Engineer: How does a small helical protein grip a mostly strand-built surface where greasy side chains lie among charged ones? Burying the former can pay, but burying the latter without partners costs energy.

The target is a bacterial YybH family protein: MNKNKPLEANNPNEPATEGVERTAQEILAALLAKDSAKVNSYYAPDAVIATSGRPAARGGEAVSRAIRNDVADPNFKMSLSNEKTEVAGSGDLAYRRGAFTITFTNPQTKQAENAAGTYLTVFRKQADGSWKVVEDFGV

The starting design is a 69-residue minibinder: PTIFDLIDRVFNRLLESPKITDEKFYEKSKKFPEFVKKNKLSPEPFPEEKFKKLEKEALKMVDKILSSN

Predicted structure:
């Protein structure tokens, strides 16, 4: 008999892994829809976005600007693969990593370019049970 | 093995430690991109010998973080 028993029915909290994965999919969907305000709403006020080769965006205004710049690019596209999510024993801290591909406009040549790399995103659970990004790295 | 195997090894060790705190997880997560850049890691597979060397180095970083303040 399989005993990979779900948690108690009287605990309505979403399992942490499922919450992080759903949040990540919502962020990607908002990003591809170019809804920068929605994307930004998933980032904690003290979040950092660090992309290889650029200064880090630290804090809400810098992060918001970085997101707006991405969605404003008419060539911007992104896809993710090989995703994995792991949650700390505390249940309120997690990482998600994978491979990405992006298309963007090279600011010097003004031509579309493709790039690929590895991402690592750190999530923290909020008091209301939702998840927000606190660190977002691309290399 | 790939960079994903390394990420999983390192961050799972961190997550499973009874000494883990939010700040220590943050500290490691901030240092990992630098480690990746320094060692020019990519999603492409690399030799097992290189993986073992990188794993040893990365786990030393985890141990330092877990033992610090």
């Amino acid at each position: 008999m399989n005993k990979n028993k779900p948690l108690e029915a009287n605990n309505p909290n979403e399992p942490a892994t499922e919450g992080v994965e759903r949040t990540a999919q919502e962020i990607l969907a908002a990003l591809l829809a170019k809804d920068s305000a929605k994307v930004n709403s998933y980032y904690a006020p003290d979040a950092v976005i660090a992309t290889s080769g650029r200064p880090a965006a630290r804090g809400g205004e810098a992060v918001s600007r970085a997101i707006r710049n991405d969605v404003a690019d008419p060539n911007f596209k992104m896809s993710l693969s090989n995703e994995k999510t792991e949650v700390a024993g505390s249940g309120d801290l997690a990482y998600r990593r994978g491979a990405f591909t992006i298309t963007f406009t090279n600011p010097q040549t003004k031509q579309a370019e493709n790039a690929a790399g590895t991402y690592l995103t750190v999530f923290r659970k909020q008091a209301d049970g939702s998840w927000k990004v606190v660190e977002d790295f691309g290399v | 093995p790939t960079i994903f195997d390394l990420i999983d090894r390192v961050f799972n060790r961190l997550l499973e430690s009874p000494k883990i705190t939010d700040e220590k997880f943050y500290e490691k997560s901030k240092k990992f991109p630098e480690f990746v850049k320094k060692n020019k890691l990519s999603p492409e597979p690399f030799p097992e010998e290189k993986f073992k060397k990188l794993e040893k180095e990365a786990l030393k970083m985890v141990d330092k973080i877990l033992s610090s303040n």

Analyst: All structures and binding changes here are computed predictions, not lab measurements. The binder's first helix lies across target Y95, R97 and T118, while its second runs past target V122, F137 and V139. Each candidate is compared with the working design, the best so far.

Engineer: Take D8S, F25H, K30R and K37E together. Binder D8 forms salt bridges with target K84 and R97 and hydrogen-bonds to Y95. Binder F25 packs against target L93, Y95 and V122, while the two lysines graze the target. Is this likely to hurt the interaction?

Analyst: Yes, predicted binding falls, with no reliable pose. Losing the aspartate's charge or putting polar histidine in a greasy patch could be responsible, but the changes can't be separated. We keep the starting design.

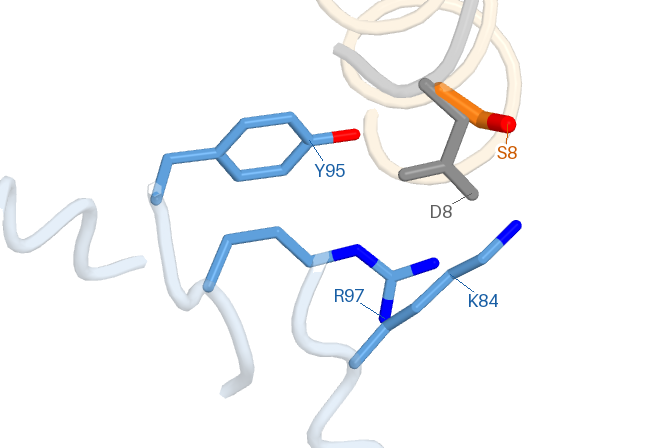
D8S overlaid on the earlier pose near target K84, Y95 and R97, with the old side chain gray, the new one orange and target residues blue. Throughout, dashed lines are the polar contacts of just the one model drawn; the description keeps to bonds found in a majority of the models.

Engineer: Binder K30 only brushes target F137. With K30W, is binding stronger or weaker?

Analyst: Neither; it is predicted to be about equal. Tryptophan also just brushes F137, so its ring apparently finds little to cover, although binder F11 gains contact with target V122. The change isn't kept.

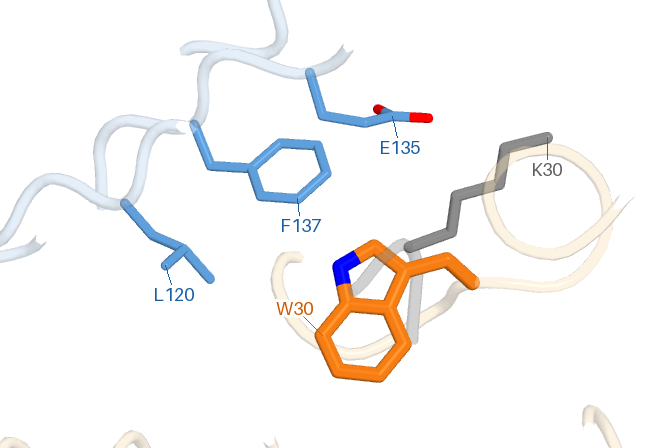
K30W with target L120, E135 and F137.

Engineer: Binder P33 rests on target F137. If built, would P33V beat the working design?

Analyst: Probably not; they are predicted to be even. Valine reaches target V139 as well as F137, but perhaps buries too little extra surface to matter. Proline stays.

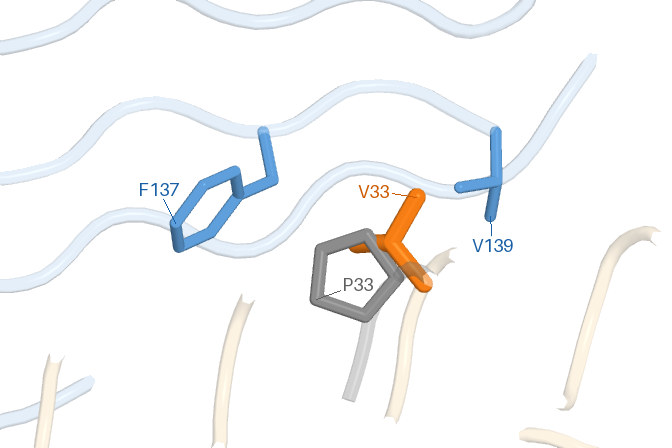
P33V with target F137 and V139.

Engineer: Binder Y26 lies against target E135. Does Y26Q make the binder stickier?

Analyst: No, about equally sticky in the prediction. The pose is uncertain, though, so this is weak evidence that the ring is dispensable. Tyrosine stays.

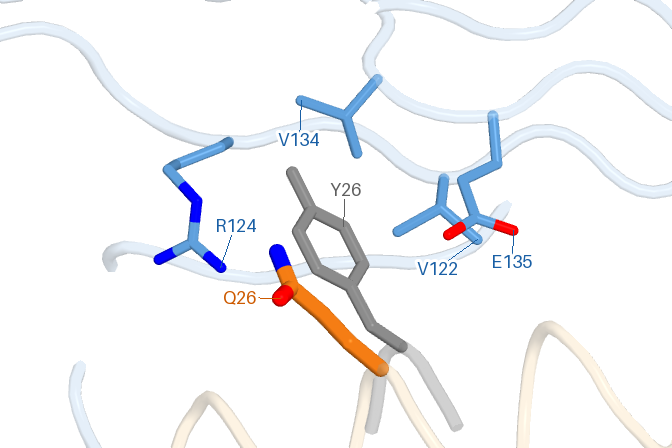
Y26Q with target V122, R124, V134 and E135.

Engineer: Now combine K30W, P33Y and P43I. Binder K30 grazes target F137, P33 packs against it, and P43, in a loop, skims target G117 and T118. Does this strengthen binding?

Analyst: Yes, in the prediction, and this becomes the working design. W30 now lies on target V48, A56 and R58, Y33 covers A50, F137 and V139, and I43 meets T118. The larger side chains plausibly bury more nonpolar surface. Since K30W alone is neutral, any benefit from it seems to depend on its companions.

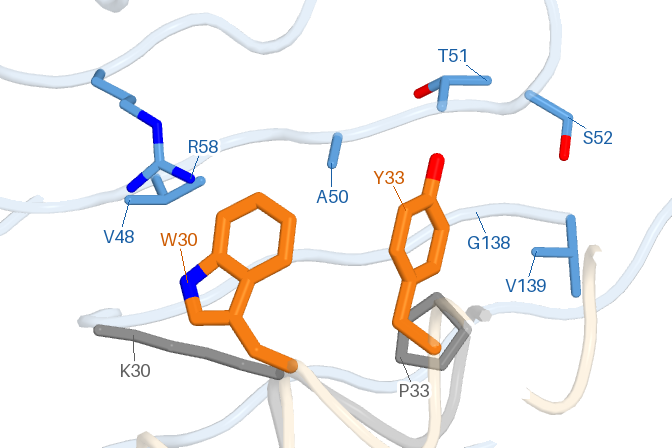
P33Y and K30W with target V48, A50, S52, R58 and V139.

Engineer: Does W30E damage the interface, replacing the ring that lies on target V48, A56 and R58?

Analyst: Yes, binding is predicted to suffer, and the pose becomes unreliable. Glutamate could in principle pair with R58, but that seemingly can't replace a broad ring on nonpolar surface. W30 stays.

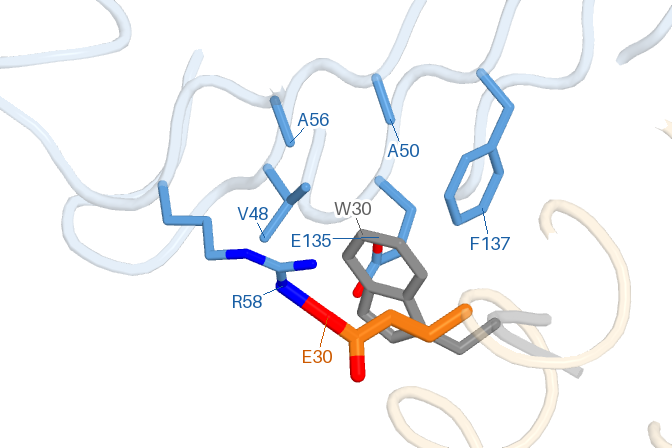
W30E with target V48, A56, R58 and F137.

Engineer: Is D8N likely to hurt, given that binder D8 pairs with target K84 and R97 and hydrogen-bonds to Y95?

Analyst: Yes, predicted binding drops, without a trustworthy pose. Asparagine has nearly the same shape but no charge, which suggests that the positive target pair needs a negative partner. D8 stays.

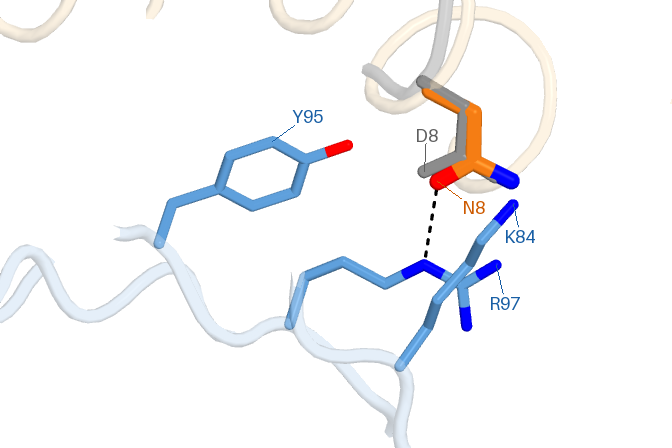
D8N with target K84, Y95 and R97.

Engineer: Binder D22, in the second helix, packs against target R124 and forms a salt bridge with it. Stronger or weaker with D22P?

Analyst: Stronger, by prediction, so it is carried forward. Proline still sits against R124, without the salt bridge. It may steady the start of the helix, where proline fits well, and an exposed charge pair can be worth little.

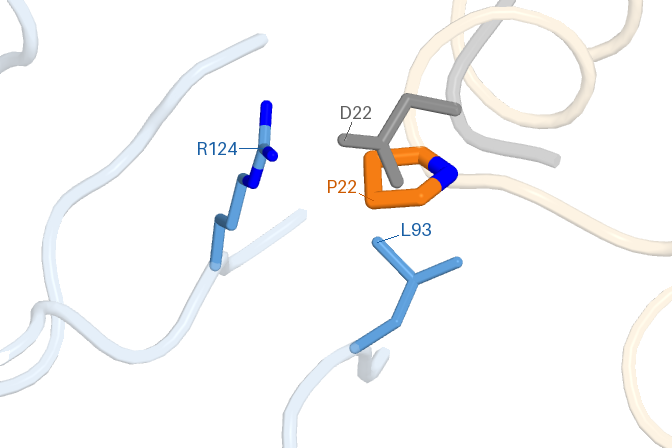
D22P with target L93 and R124.

Engineer: Next are F11V and N12Q. Binder F11 sits on target Y95 and L120, and N12 lightly touches K84, E86 and Y95. Would this candidate beat the working design?

Analyst: Probably not; it is predicted to fall far short, with no dependable pose. I suspect valine leaves a gap where the ring was, though that change isn't isolated. Neither is kept.

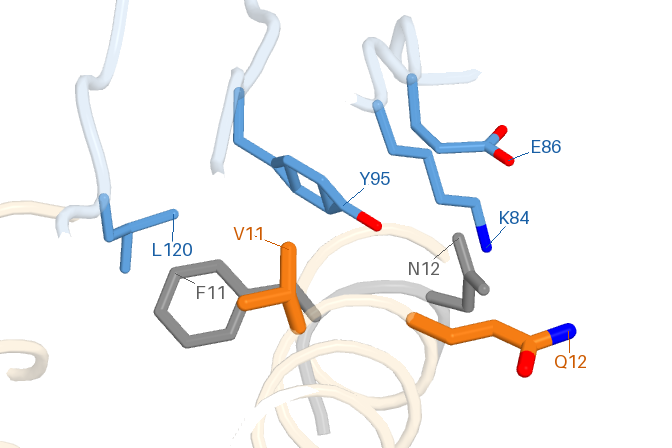
F11V and N12Q with target K84, E86, Y95 and L120.

Engineer: What about N12Q with P22S and E23D? Binder N12 grazes target K84, E86 and Y95, P22 rests on R124, and binder E23 has no steady partner. Stickier?

Analyst: No, less sticky in the prediction, so we drop all three. Q12 still only grazes those residues, D23 finds no partner, and S22 hydrogen-bonds to target R124. Losing proline's rigidity may outweigh that bond, but the blame can't be assigned.

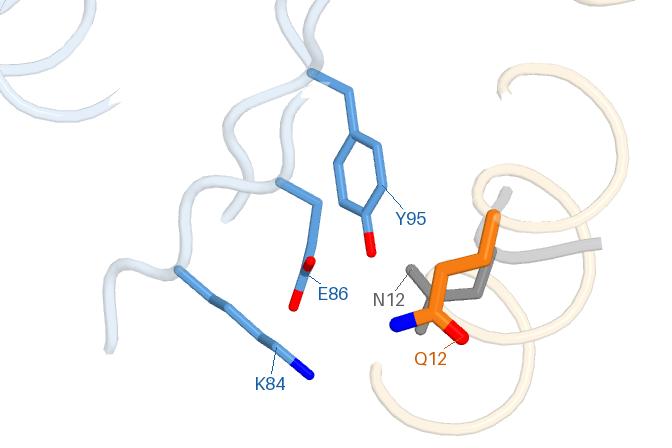
N12Q with target K84, E86 and Y95.

Engineer: Binder T2 makes no lasting target contact, while I7 packs against target Y95 and R97. Do T2N and I7T strengthen binding?

Analyst: Yes, the predicted gain is large, and both are carried forward. N2 stays free and T7 retains R97. Binder Y26 gains a hydrogen bond to target R124, while W30 loses target V48 and I43 loosens from T118. A smaller, more polar residue beside R97 may let the binder reseat, but the contacts don't explain so large a gain.

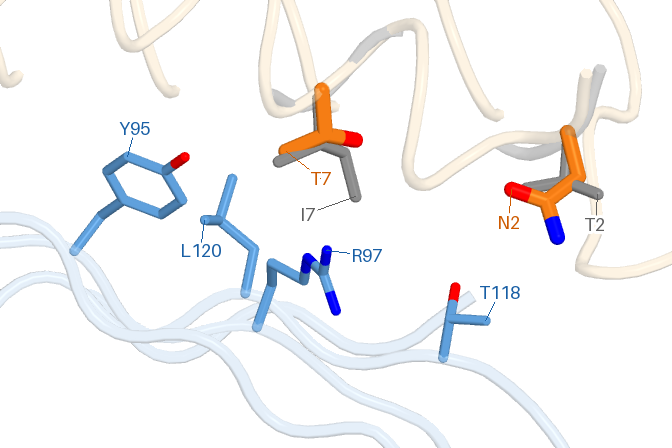
I7T and T2N with target Y95, R97, T118 and L120.

Engineer: Consider L15Y, L41V and I43A. Binder L15 nestles against target E86, V87, A88 and Y95. In the binder's loop, L41 skims target V139, and I43 skims N82, A99 and T118. Do these damage the interface?

Analyst: Yes, predicted binding suffers badly, so none is kept. Y15 retains leucine's contacts and even hydrogen-bonds to the backbone of target Y95. However, V41 loses steady contact, A43 only grazes T118, and binder Y26 leaves target V122. The bulkier ring or the trimmed loop may disturb the fit.

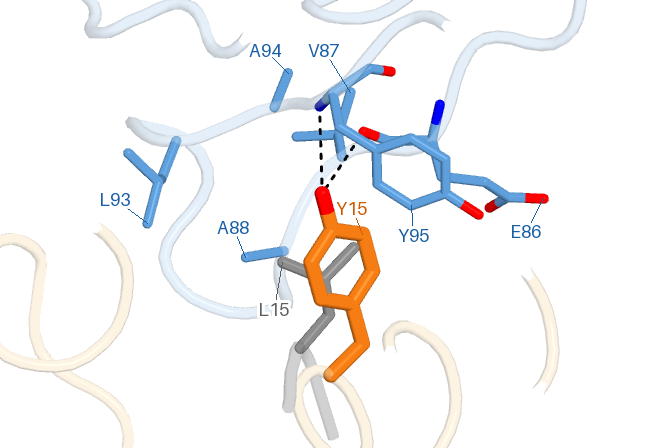
L15Y with target E86, V87, A88 and Y95.

Engineer: Binder K28 has no steady contact with the target. Is K28M likely to hurt?

Analyst: No, it is predicted to help, and it joins the working design. Methionine has no steady partner either, but binder W30 regains target V48. The effect is presumably indirect, perhaps through the packing of the second helix.

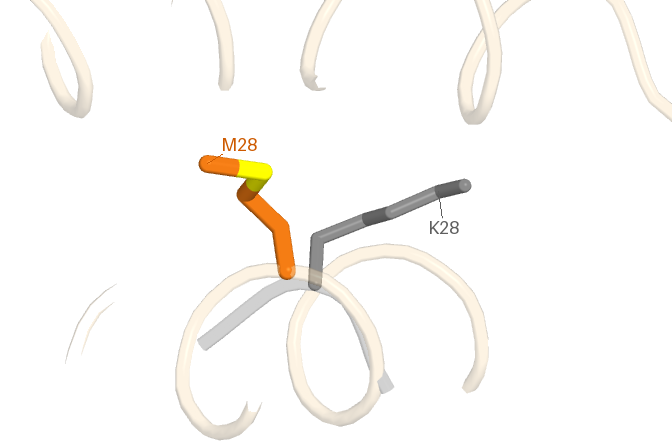
K28M, with no target residue close enough to be drawn.

Engineer: Binder F4 lies across target N82, R97, G98, A99 and T118. Stronger or weaker with F4R?

Analyst: Much weaker, by prediction, and no convincing pose emerges. Arginine would bring positive charge beside target R97, in a spot that seems to favor a nonpolar side chain. It isn't kept.

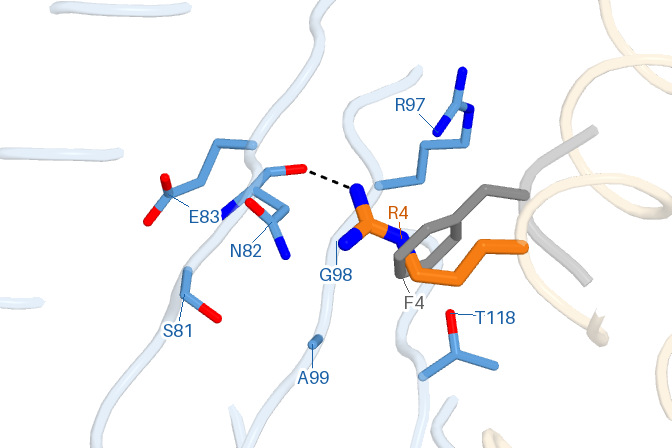
F4R with target N82, R97, G98, A99 and T118.

Engineer: Binder Y33 covers target A50, F137 and V139 and hydrogen-bonds to the backbone of S52. Would Y33S beat the working design?

Analyst: Probably not; it is predicted to fall short. Serine retains only F137 and is likely too short to span the patch. New contacts from binder F25, S29 and K37 apparently don't compensate. Y33 stays.

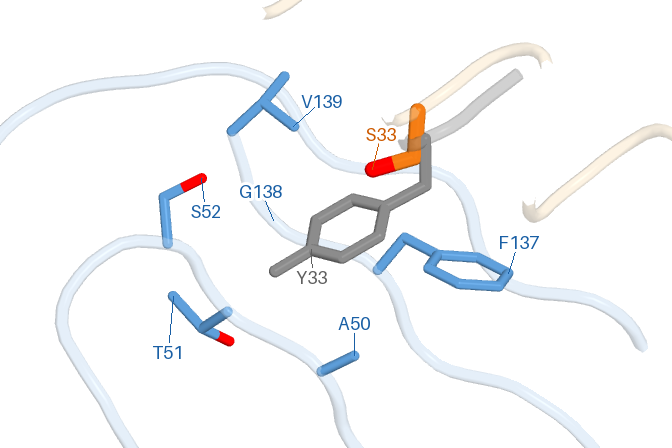
Y33S with target A50, S52, F137 and V139.

Engineer: Now take F4L, N12Q, I20L and S29G. Binder F4 covers target N82, R97, G98, A99 and T118, and N12 grazes K84, E86 and Y95. Binder I20 has no steady partner, and S29 hydrogen-bonds to target E135. Stickier?

Analyst: Yes, stickier in the prediction, and all four are carried forward. L4 keeps the old contacts except A99, Q12 hydrogen-bonds to target E86, L20 reaches L93, and G29 merely skims E135 and F137. Binder P22, F25 and I43 also gain packing on target L93, A94 and T118, respectively. Fuller coverage around L93 may help, but no single change can take the credit.

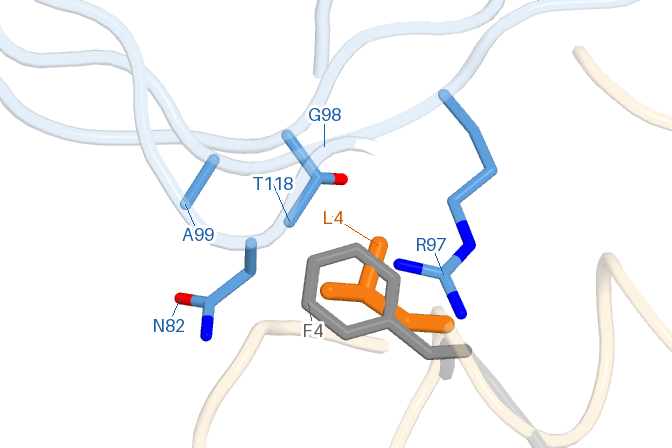
F4L with target N82, R97, G98, A99 and T118.

Engineer: Binder Y33 still spans target A50, F137 and V139 and bonds to the S52 backbone. Does Y33M strengthen binding?

Analyst: No, predicted binding weakens. Methionine touches the same nonpolar residues but loses the hydrogen bond. Together with the serine result, this suggests the site favors a ring with a hydroxyl at its far end. Y33 stays.

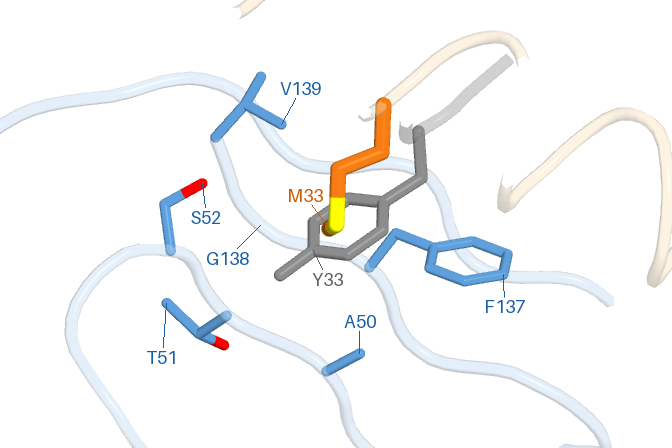
Y33M with target A50, S52, F137 and V139.

Engineer: Binder L4 lies on target N82, R97, G98 and T118, L15 on E86, V87, A88 and Y95, and L20 on L93. Do L4F, L15I and L20M damage the interface?

Analyst: No, binding is predicted to hold about level. F4 adds target A99, I15 keeps only A88, and M20 stays on L93. These nonpolar swaps may each be tolerated, or their effects may cancel. The leucines stay.

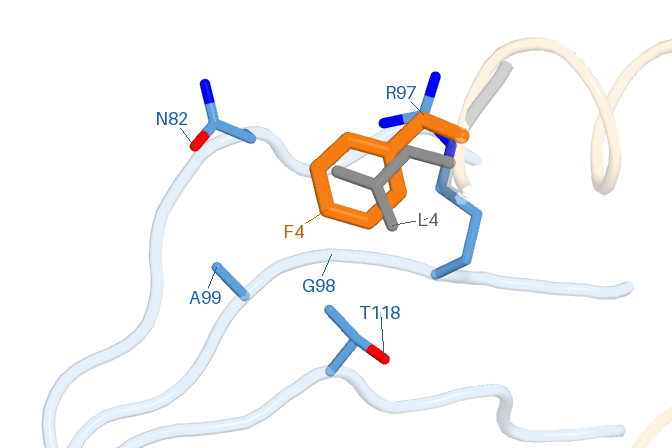
L4F with target N82, R97, G98, A99 and T118.

Engineer: Consider D8M, Q12Y, L15F and P22I. Binder D8 engages target K84, R97 and Y95, and Q12 bonds to E86. Binder L15 packs against target E86, V87, A88 and Y95, and P22 against L93 and R124. Is this likely to hurt?

Analyst: Yes, predicted binding falls sharply, with no credible pose. Losing the charge at binder position 8 fits the D8N result, though the added bulk or lost proline could contribute. None is kept.

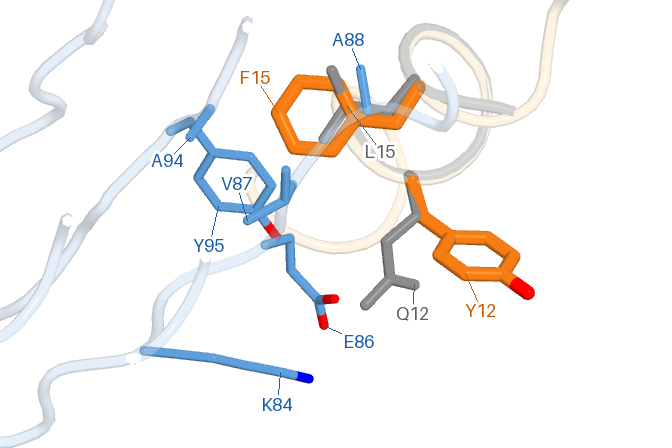
L15F and Q12Y overlaid on the earlier pose near target K84, E86, A88 and Y95.

Engineer: Which design comes out best, then?

Analyst: The working design, carrying T2N, F4L, I7T, N12Q, I20L, D22P, K28M, S29G, K30W, P33Y and P43I. Its interface is modelled with confidence, and it is predicted to bind far better than the start.

Its sequence is: PNILDLTDRVFQRLLESPKLTPEKFYEMGWKFYEFVKKNKLSIEPFPEEKFKKLEKEALKMVDKILSSN

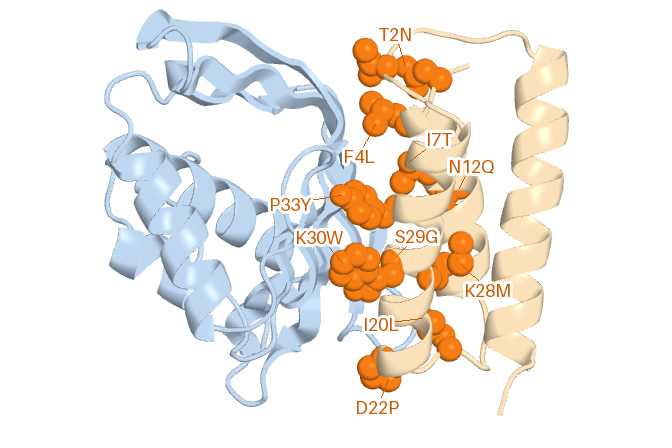
The whole final complex, with the target pale blue, the binder pale orange and side chains that differ from the start shown as orange spheres.

Engineer: What does this target want from a binder?

Analyst: On the binder's first helix, the predictions favor a negative charge at position 8, facing target K84 and R97, and leucine or phenylalanine at 4, over target G98 and T118. Binder F11, L15 and F25 surround target Y95 with nonpolar surface and look worth keeping, though they only change in combinations.

On the second helix, they favor proline at 22, tryptophan at 30 against target V48 and R58, and tyrosine at 33, covering target A50, F137 and V139 while bonding to the S52 backbone. Methionine at 28 seems to help indirectly. Binder N2 with T7, and Q12 with L4, L20 and G29, are favored as groups.

The predictions argue against neutralizing binder D8, putting arginine at 4 or glutamate at 30, or replacing Y33 with serine or methionine. Candidates with an aromatic ring at 15 also fare badly, though always alongside other changes.